Mutating an antibody against Nitrospira NSJP_0417

The target is NSJP_0417, a small UPF0235 family protein from Nitrospira. The antibody's variable domains meet it across helices and connecting loops, a surface that mixes charged side chains with exposed backbone.

Target sequence: MTTSLLCDGKDGTVLTIHLQPKSSRTAWVGKRGDALKVRVAAAPVDGEANDALIAFLAGEFDVAARAISIESGFTGRRKRLLIRGVSARQLEARLSRYGWW

Starting antibody: VH: EVQLVESGGGLVQPKGSLKLSCAASGFTFSDFRMNWVRQAPGKGLEWVARIDYKPYNYATYYADSVKDRFTISRDDSQSMLYLQMNNLKTEDTAMYYCVRPSLLDYSPSSDYNIDYWGQGTLVTVSA VL: DIQMTQSTSSLSASLGDRVTISCRASQDIYFFLNWYQQKPDGTVKVLIYYANNLASGVPSRFSGSGSGTDYSLTISNLEQEDIATYFCQQHLGYLWTFGGGTKLEIK

This is the structural model for those sequences.
């Protein structure tokens, strides 16, 4: 059970991500405190890293990319994302295969 | 309207080759992972292959029964999914379905929430 | 691989009956389970996604239940159009596996 990484919100689930741009490929790195760390193969310019993160999470959680929005941290490495229309339990099931907790 | 139309099936001898196509329409093809599923006559459904989309560098996955003989590919510009089948065996005889898995979307009326299957194309491998 | 078992391969029931089709997974699949209907002509459509969500356009007489390794499809008030083979499928990871199917006949 993920105690602080995934929180139910009013119309979806909130996830905290620590983003590492300018990587050779996009992938999970692991758990970092109350956040999950993701590296992206995108330059840290404007919205490119954010778009890469959203596309990656959409594929990891089997959700439409438009269901994912950045709630805070647009320009920062620490981002809070809302994933609408899904529960923390649904997302937690997807993450359990990685064995991080 | 989401549509998946398979073609390219037919009769082929063992050790032969065949290429299946799936024409997709009515949705943003590049948003989705795509799959092939098959059903041998009188048997159940068997997953064959998956191809991821661009954020996953189009990674491919295969059932053990077809690995190294089949190649899944896609053309996002034409909204086409392909299955190249080489070194065919009689046990590859099946109806082959193109399948778009669902993606959860916050709009309950979104067609993204529903899996879609094509009508299938029949491959017969006969000695 | 996750093995999916439908212990009943065929089922005979009368119009108006309530039937339940079972599906068991070899490990916890966390509600990542779909139910499909395959009509005699070979067409396949999803009935239930994510274990208990009714797909759009599917009659409310269909319902899904279960958790962990044990899942069920229930059809109430059977109708002639429900003659089909029903498959469960897990989609926890990229490697999908299907149950063997349950052929439903009305008599």
């Amino acid at each position: 059970m993920t105690t602080s990484l995934l929180c139910d919100g009013k119309d979806g689930t909130v996830l905290t991500i620590h983003l590492q741009p300018k990587s050779s490929r996009t992938a999970w790195v692991g758990k970092r405190g109350d956040a999950l760390k993701v590296r992206v193969a995108a330059a840290p310019v404007d919205g490119e890293a954010n778009d890469a993160l959203i596309a990656f999470l959409a594929g990891e959680f089997d959700v439409a990319a438009r269901a994912i929005s950045i709630e805070s941290g647009f320009t920062g490495r620490r981002k809070r994302l809302l994933i609408r229309g899904v529960s923390a339990r649904q997302l937690e099931a997807r993450l359990s295969r990685y064995g991080w907790w | 309207e989401v549509q998946l139309v398979e073609s390219g099936g037919g009769l082929v001898q063992p050790k032969g080759s065949l290429k299946l196509s799936c024409a997709a329409s009515g949705f943003t093809f590049s948003d989705f992972r795509m799959n092939w599923v098959r059903q041998a006559p009188g048997k159940g459904l068997e997953w064959v292959a998956r191809i991821d989309y661009k954020p996953y560098n189009y990674a491919t996955y295969y059932a053990d029964s077809v690995k190294d003989r089949f190649t899944i590919s896609r053309d996002d510009s034409q909204s086409m999914l392909y299955l190249q089948m080489n070194n065919l065996k009689t046990e590859d005889t099946a109806m082959y379905y193109c399948v778009r898995p669902s993606l959860l979307d916050y709009s309950p009326s979104s067609d993204y929430n529903i899996d879609y299957w094509g009508q299938g194309t029949l491959v017969t491998v006969s000695a | 691989d996750i093995q999916m078992t439908q212990s009943t391969s065929s089922l005979s029931a009368s119009l108006g009956d309530r039937v339940t089709i079972s599906c068991r997974a070899s490990q916890d699949i966390y509600f990542f389970l779909n139910w499909y209907q395959q009509k005699p002509d070979g067409t396949v459509k999803v009935l239930i996604y994510y274990a208990n969500n009714l797909a759009s356009g599917v009659p409310s007489r269909f319902s899904g239940s279960g958790s962990g390794t044990d899942y069920s499809l229930t059809i109430s008030n059977l109708e002639q159009e429900d003659i089909a083979t029903y498959f469960c499928q897990q989609h926890l990871g990229y490697l999908w596996t299907f149950g063997g199917g349950t052929k439903l006949e009305i008599k």

Every structure and binding outcome here is computed, with nothing measured at the bench. Numbering runs sequentially along each chain. Antibody residues are labelled heavy or light, and all others are the target's. Each round is compared with the baseline, the best design so far.

1. The mutations are heavy arginine 33 to tyrosine and heavy leucine 103 to phenylalanine. The arginine forms a salt bridge with the target's Asp62, and the leucine touches Asp62 and Val63. The complex is predicted to form about as readily, so the baseline stays. The tyrosine hydrogen-bonds to Asp62 and the phenylalanine adds Gly59 and Ala64, perhaps offsetting the lost charge pair.

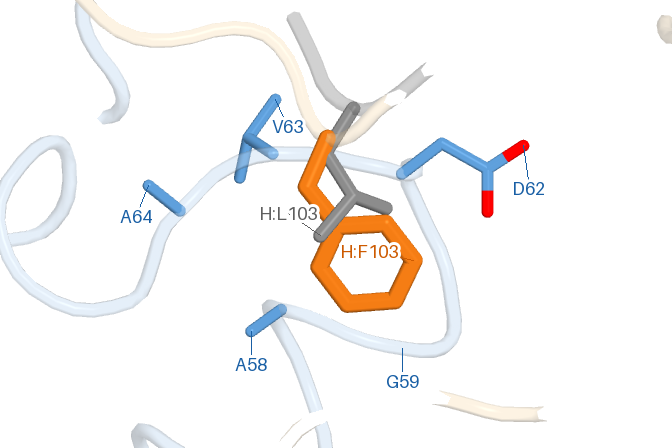
Heavy leucine 103 to phenylalanine near Asp62 and Val63, with the old side chain gray, the new one orange and target residues blue. The close-ups each come from a single predicted structure, whose polar contacts are dashed; the discussion ignores those that don't recur across predictions.

2. Heavy tyrosine 56 to phenylalanine comes with heavy leucine 104 to histidine. The tyrosine hydrogen-bonds to Phe56 and Glu60, while the leucine rests against Val63 and Val86. Predicted binding versus the baseline: weaker, and both are dropped. The phenylalanine loses those bonds, and the histidine gains one to the Gly85 backbone. A polar ring may sit poorly between valines.

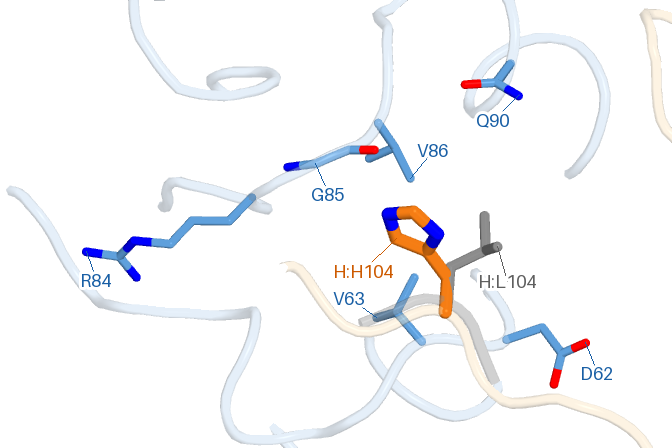
Heavy leucine 104 to histidine beside Val63, Gly85 and Val86.

3. Heavy leucine 104 to tyrosine revisits that spot, alongside light leucine 92 to phenylalanine, where the backbone bonds to Arg94. This variant is a better predicted binder and becomes the baseline. The tyrosine lies against Val63 and Gly85. The phenylalanine covers Ala93 and Arg94 and adds a backbone bond to Arg97. Broader contact from either ring could explain the gain.

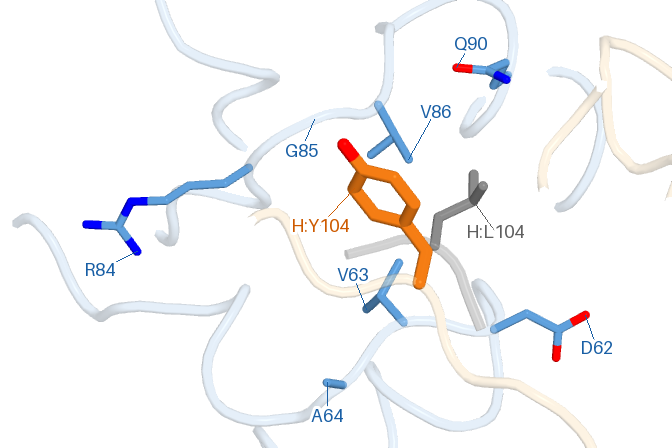
Heavy leucine 104 to tyrosine near Val63, Gly85 and Val86.

4. Next are heavy tyrosine 56 to leucine, at the Glu60 contact, and heavy tyrosine 112 to phenylalanine, against Ala64. Per the model, recognition probably stays intact, and neither is adopted. Both keep their nonpolar contacts, though the leucine cannot hydrogen-bond through its side chain. The tyrosine's bonds at heavy 56 therefore look dispensable.

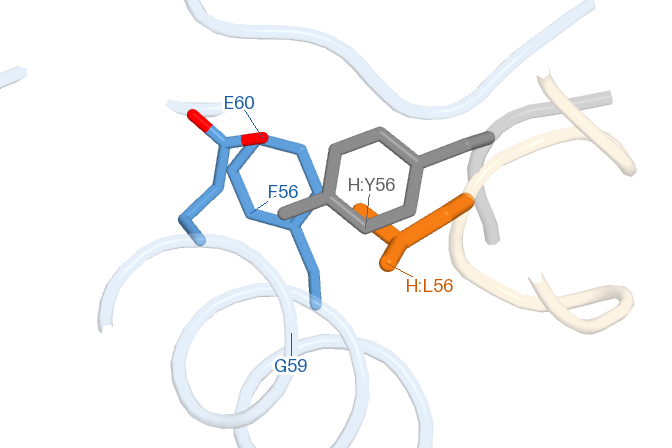
Heavy tyrosine 56 to leucine against Phe56, Gly59 and Glu60.

5. This round pairs heavy tyrosine 56 to valine with heavy tyrosine 104 to tryptophan. The old rings cover Phe56, Gly59 and Glu60, and Val63 and Gly85, respectively. The complex is expected to form less readily, so the baseline holds. The tryptophan keeps its neighbours and bonds to the Arg84 backbone, but the valine reaches only Phe56 and may be too short.

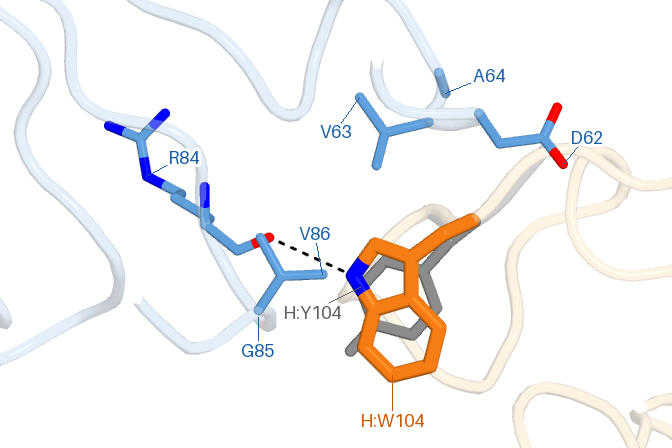
Heavy tyrosine 104 to tryptophan near Val63, Arg84 and Gly85.

6. Light phenylalanine 92 to leucine and light tyrosine 94 to serine replace rings lying along Ala93, Arg94 and Arg97. Computed binding against the baseline: weaker, and neither is kept. The leucine retains Ala93 and the backbone bond to Arg94, while the serine has no lasting contact. Flat rings likely cover these long arginine side chains better.

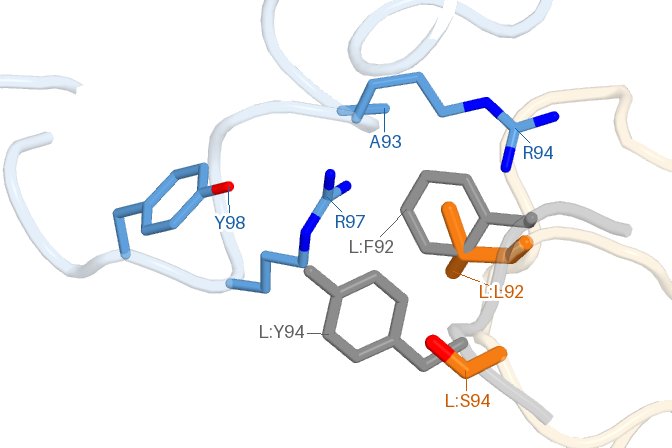
Light phenylalanine 92 to leucine and tyrosine 94 to serine, by Ala93, Arg94 and Arg97.

7. Heavy proline 55 to tryptophan joins light phenylalanine 92 to aspartate. The proline nestles against Ala55 and Phe56, and the phenylalanine against Ala93 and Arg94. The variant is a far worse predicted binder and is discarded. No reliable binding arrangement emerges, so contacts cannot explain it. Crowding by tryptophan and the loss of a nonpolar ring are both possibilities.

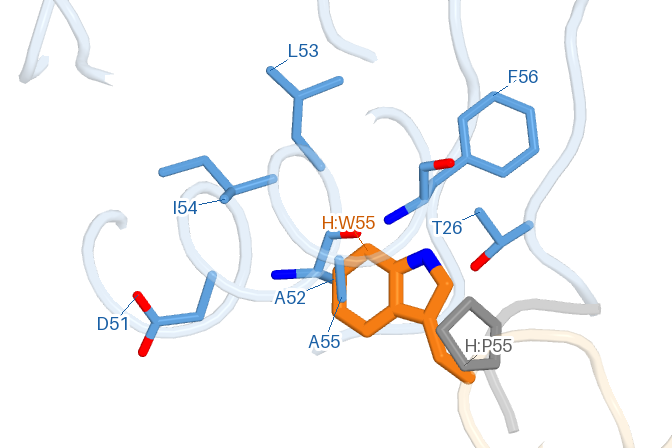
Heavy proline 55 to tryptophan, overlaid on the baseline pose near Ala52, Ala55 and Phe56.

8. The light chain takes tyrosine 30 to phenylalanine, phenylalanine 32 to alanine and tyrosine 50 to phenylalanine. In order, the originals touch Arg89, Gln90 and Ala93; Gln90 and Arg94; and the backbone of Phe61 and Asp62. The model suggests recognition suffers badly, and the baseline stands. The alanine only grazes Arg94, while light Phe50 shifts to Gln90 and Arg94. Removing the ring at light 32 may let the antibody slide.

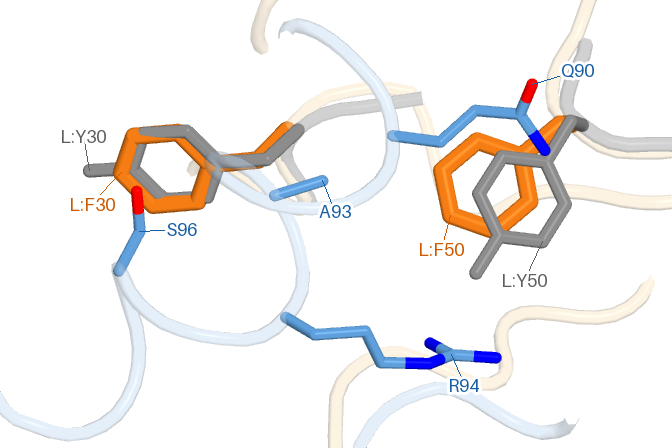
Light tyrosines 30 and 50 to phenylalanine near Gln90, Ala93 and Arg94, with the baseline overlaid on the variant's pose.

9. Heavy tyrosine 56 to arginine accompanies heavy tyrosine 106 to phenylalanine. The first tyrosine bonds to Glu60, and the second touches Ala67 and Arg84. The complex is predicted to form far more readily, making this the baseline. The arginine still spans Phe56 and Gly59 and now forms a salt bridge with Glu60. The phenylalanine settles against Val63, Arg84 and Gly85. Charge pairing plausibly helps, though the mutations share the credit.

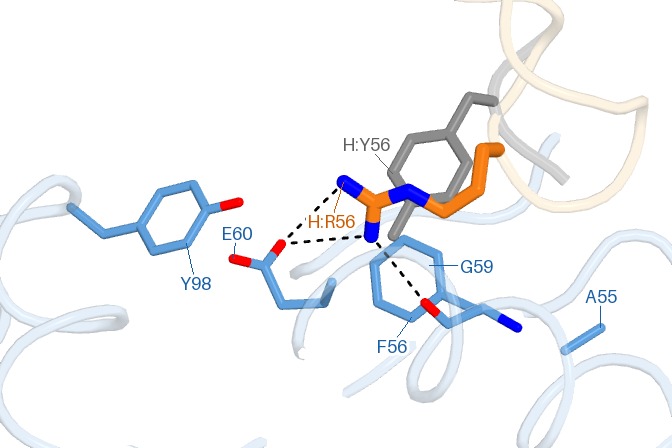
Heavy tyrosine 56 to arginine beside Phe56, Gly59 and Glu60.

10. Here come heavy serine 109 to asparagine, light phenylalanine 31 to leucine and light tyrosine 50 to phenylalanine. The serine has no stable contact, the phenylalanine touches Gln90, and the tyrosine meets Val86 and the Phe61 and Asp62 backbone. Modelled binding relative to the baseline: stronger, and all carry forward. The asparagine stays clear, the leucine keeps Gln90, and light Phe50 leans on Asp62 and Val86 without hydrogen bonds. These contacts do not explain the gain.

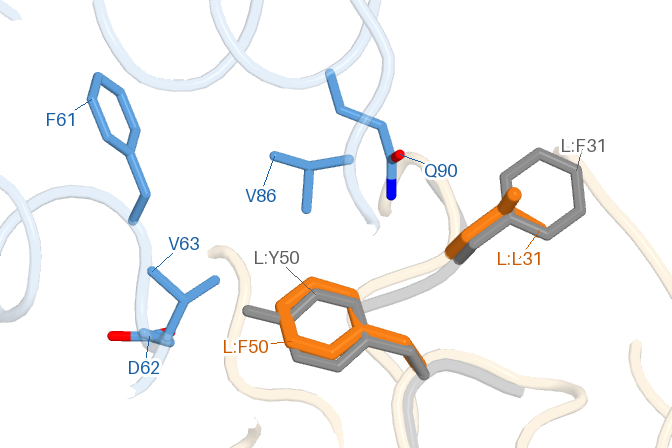
Light tyrosine 50 to phenylalanine and phenylalanine 31 to leucine, near Asp62, Val86 and Gln90.

11. The mutations are heavy phenylalanine 106 to serine, light tyrosine 30 to tryptophan and light histidine 91 to leucine. The phenylalanine contacts Val63, Arg84 and Gly85, the tyrosine touches Arg89 and Ala93, and the histidine bonds to Asp62. This is a much worse predicted binder, and the baseline remains. The tryptophan keeps its contacts, but the serine loses touch and the leucine gives up the Asp62 bond. Either loss could be responsible.

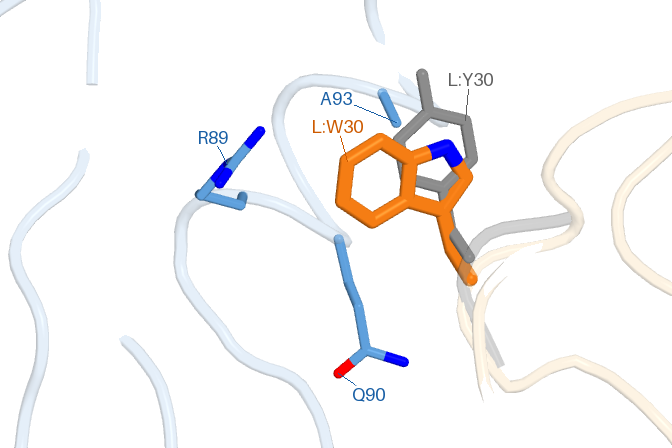
Light tyrosine 30 to tryptophan along Arg89, Gln90 and Ala93.

12. Heavy phenylalanine 106 to leucine and light phenylalanine 92 to serine alter the rings beside Val63 and Ala93, respectively. According to the model, they probably impair recognition, and neither stays. The leucine moves toward Arg66 and Ala67, keeping Arg84, and the serine makes only a backbone bond to Arg94. Smaller side chains seem to fill these places less well.

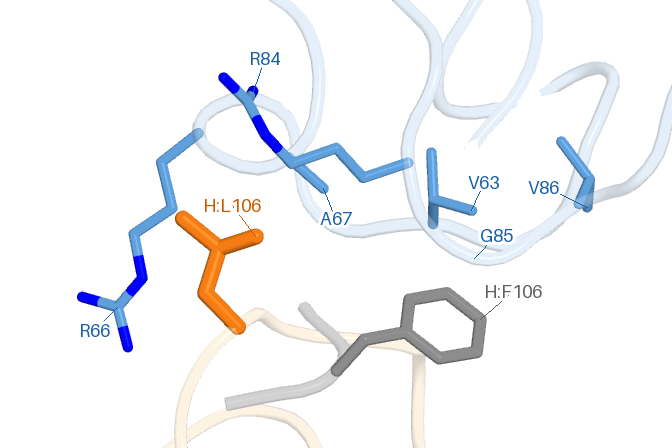
Heavy phenylalanine 106 to leucine among Val63, Arg66, Ala67 and Arg84.

13. Heavy arginine 33 to asparagine and heavy arginine 56 to tyrosine change the partners of Asp62 and Glu60. The complex is expected to form far less readily, so both arginines stay. The asparagine makes no persistent contact, and the tyrosine bonds only to backbone. Round 1 tolerates losing the Asp62 salt bridge, but leaving this acidic patch without either positive partner appears costly.

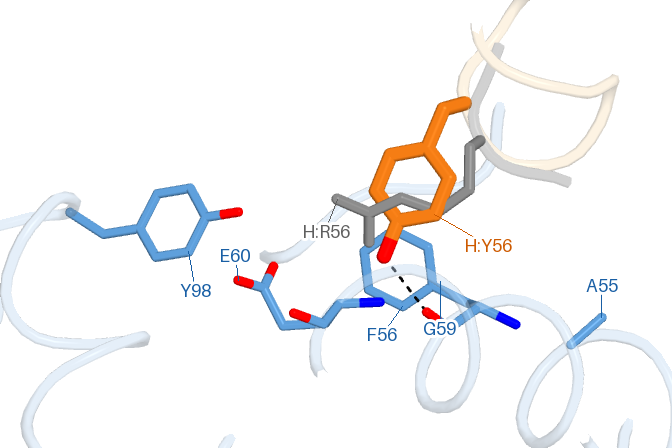
Heavy arginine 56 to tyrosine near Phe56, Gly59 and Glu60.

14. Heavy leucine 103 to aspartate comes with heavy tyrosine 104 to methionine. The leucine touches Ala64, and the tyrosine bonds to it backbone to backbone. Predicted affinity versus the baseline: weaker, and both are set aside. The Ala64 contacts survive and the aspartate pairs with Arg66, but heavy Ser110 loses its bond there. With heavy Asp105 and Asp111 already serving Arg66, another acid may crowd like charges together.

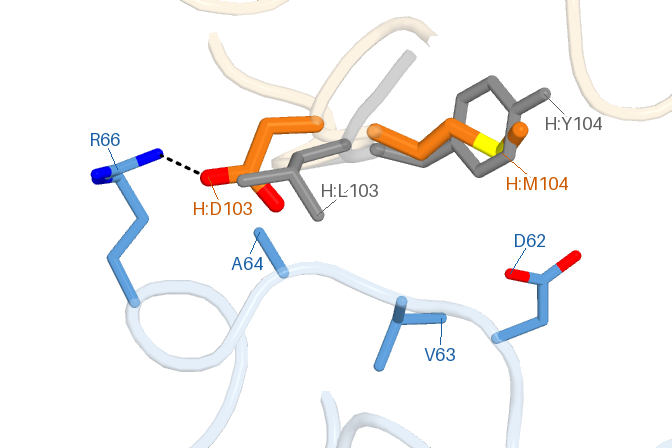
Heavy tyrosine 104 to methionine and leucine 103 to aspartate, near Ala64 and Arg66.

15. Heavy serine 110 to asparagine alters a hydrogen bond partner of Arg66, and light tyrosine 30 to phenylalanine alters a ring against Arg89 and Ala93. The variant is about as good a predicted binder, leaving the baseline unchanged. The asparagine just brushes Arg66, while the phenylalanine keeps the tyrosine's contacts. Neither hydroxyl seems essential.

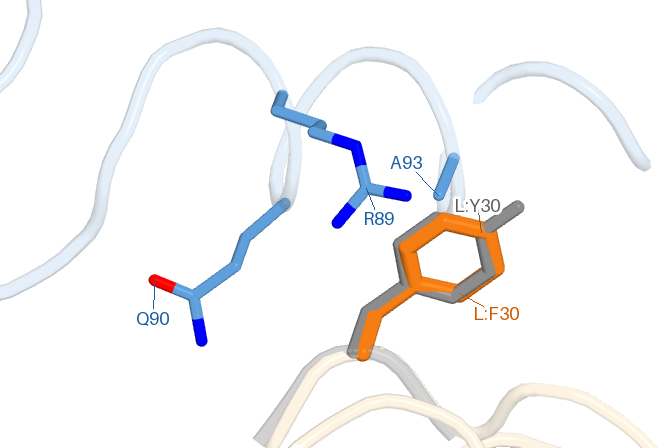
Light tyrosine 30 to phenylalanine beside Arg89, Gln90 and Ala93.

16. This round combines heavy tyrosine 53 to threonine, heavy arginine 56 to asparagine and light tyrosine 94 to phenylalanine. The originals respectively bond to the Ala55 and Gly59 backbone, pair with Glu60 and touch Arg97. In the model, recognition probably weakens, so none is retained. The phenylalanine adds Tyr98, but the threonine loses contact and the asparagine holds only Phe56. Both heavy replacements likely lack reach.

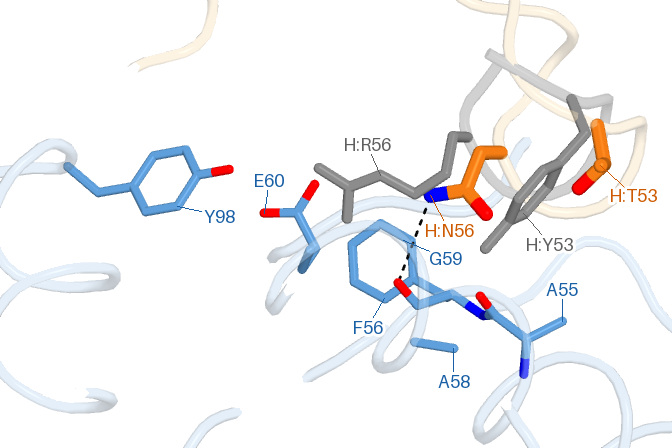
Heavy arginine 56 to asparagine and tyrosine 53 to threonine, by Ala55, Phe56, Gly59 and Glu60.

The best design is the round 10 baseline, predicted to bind far better than the start. Its mutations give heavy Arg56, Tyr104, Phe106 and Asn109, and light Leu31, Phe50 and Phe92.

Final antibody: VH: EVQLVESGGGLVQPKGSLKLSCAASGFTFSDFRMNWVRQAPGKGLEWVARIDYKPRNYATYYADSVKDRFTISRDDSQSMLYLQMNNLKTEDTAMYYCVRPSLYDFSPNSDYNIDYWGQGTLVTVSA VL: DIQMTQSTSSLSASLGDRVTISCRASQDIYLFLNWYQQKPDGTVKVLIYFANNLASGVPSRFSGSGSGTDYSLTISNLEQEDIATYFCQQHFGYLWTFGGGTKLEIK

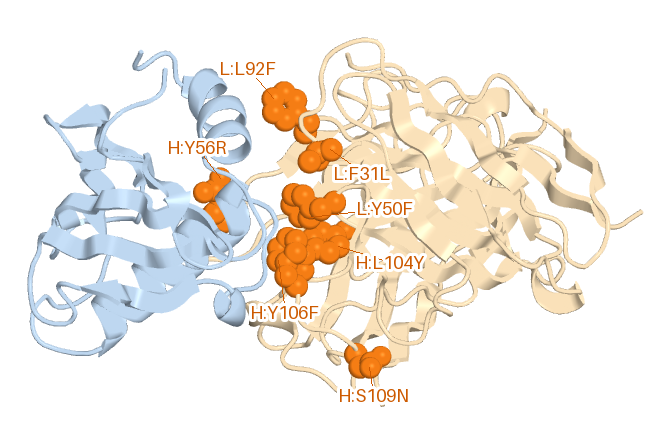
The final complex, with the target pale blue, the antibody pale orange and the mutated side chains as orange spheres.

So what does this target want? Because mutations come in groups, individual contributions remain inferences. The predictions favor long, positive side chains at heavy 33 and 56, facing the target's Asp62 and Glu60, with heavy Tyr53 reaching the nearby helix backbone. They favor heavy Tyr104 bonded through its backbone to Ala64, heavy Phe106 against Val63 and Arg84, and the existing aspartates at heavy 105 and 111 beside Arg66. On the light chain, they favor rings at 30, 32, 92 and 94 along the helix from Arg89 to Arg97, with light His91 bonded to Asp62.

The changes to avoid are shrinking those rings, shortening heavy 53 or 56, and removing both arginines. Bulk at heavy 55 and acids at heavy 103 or light 92 are also suspect: a nearby target arginine is not reason enough to add a negative charge.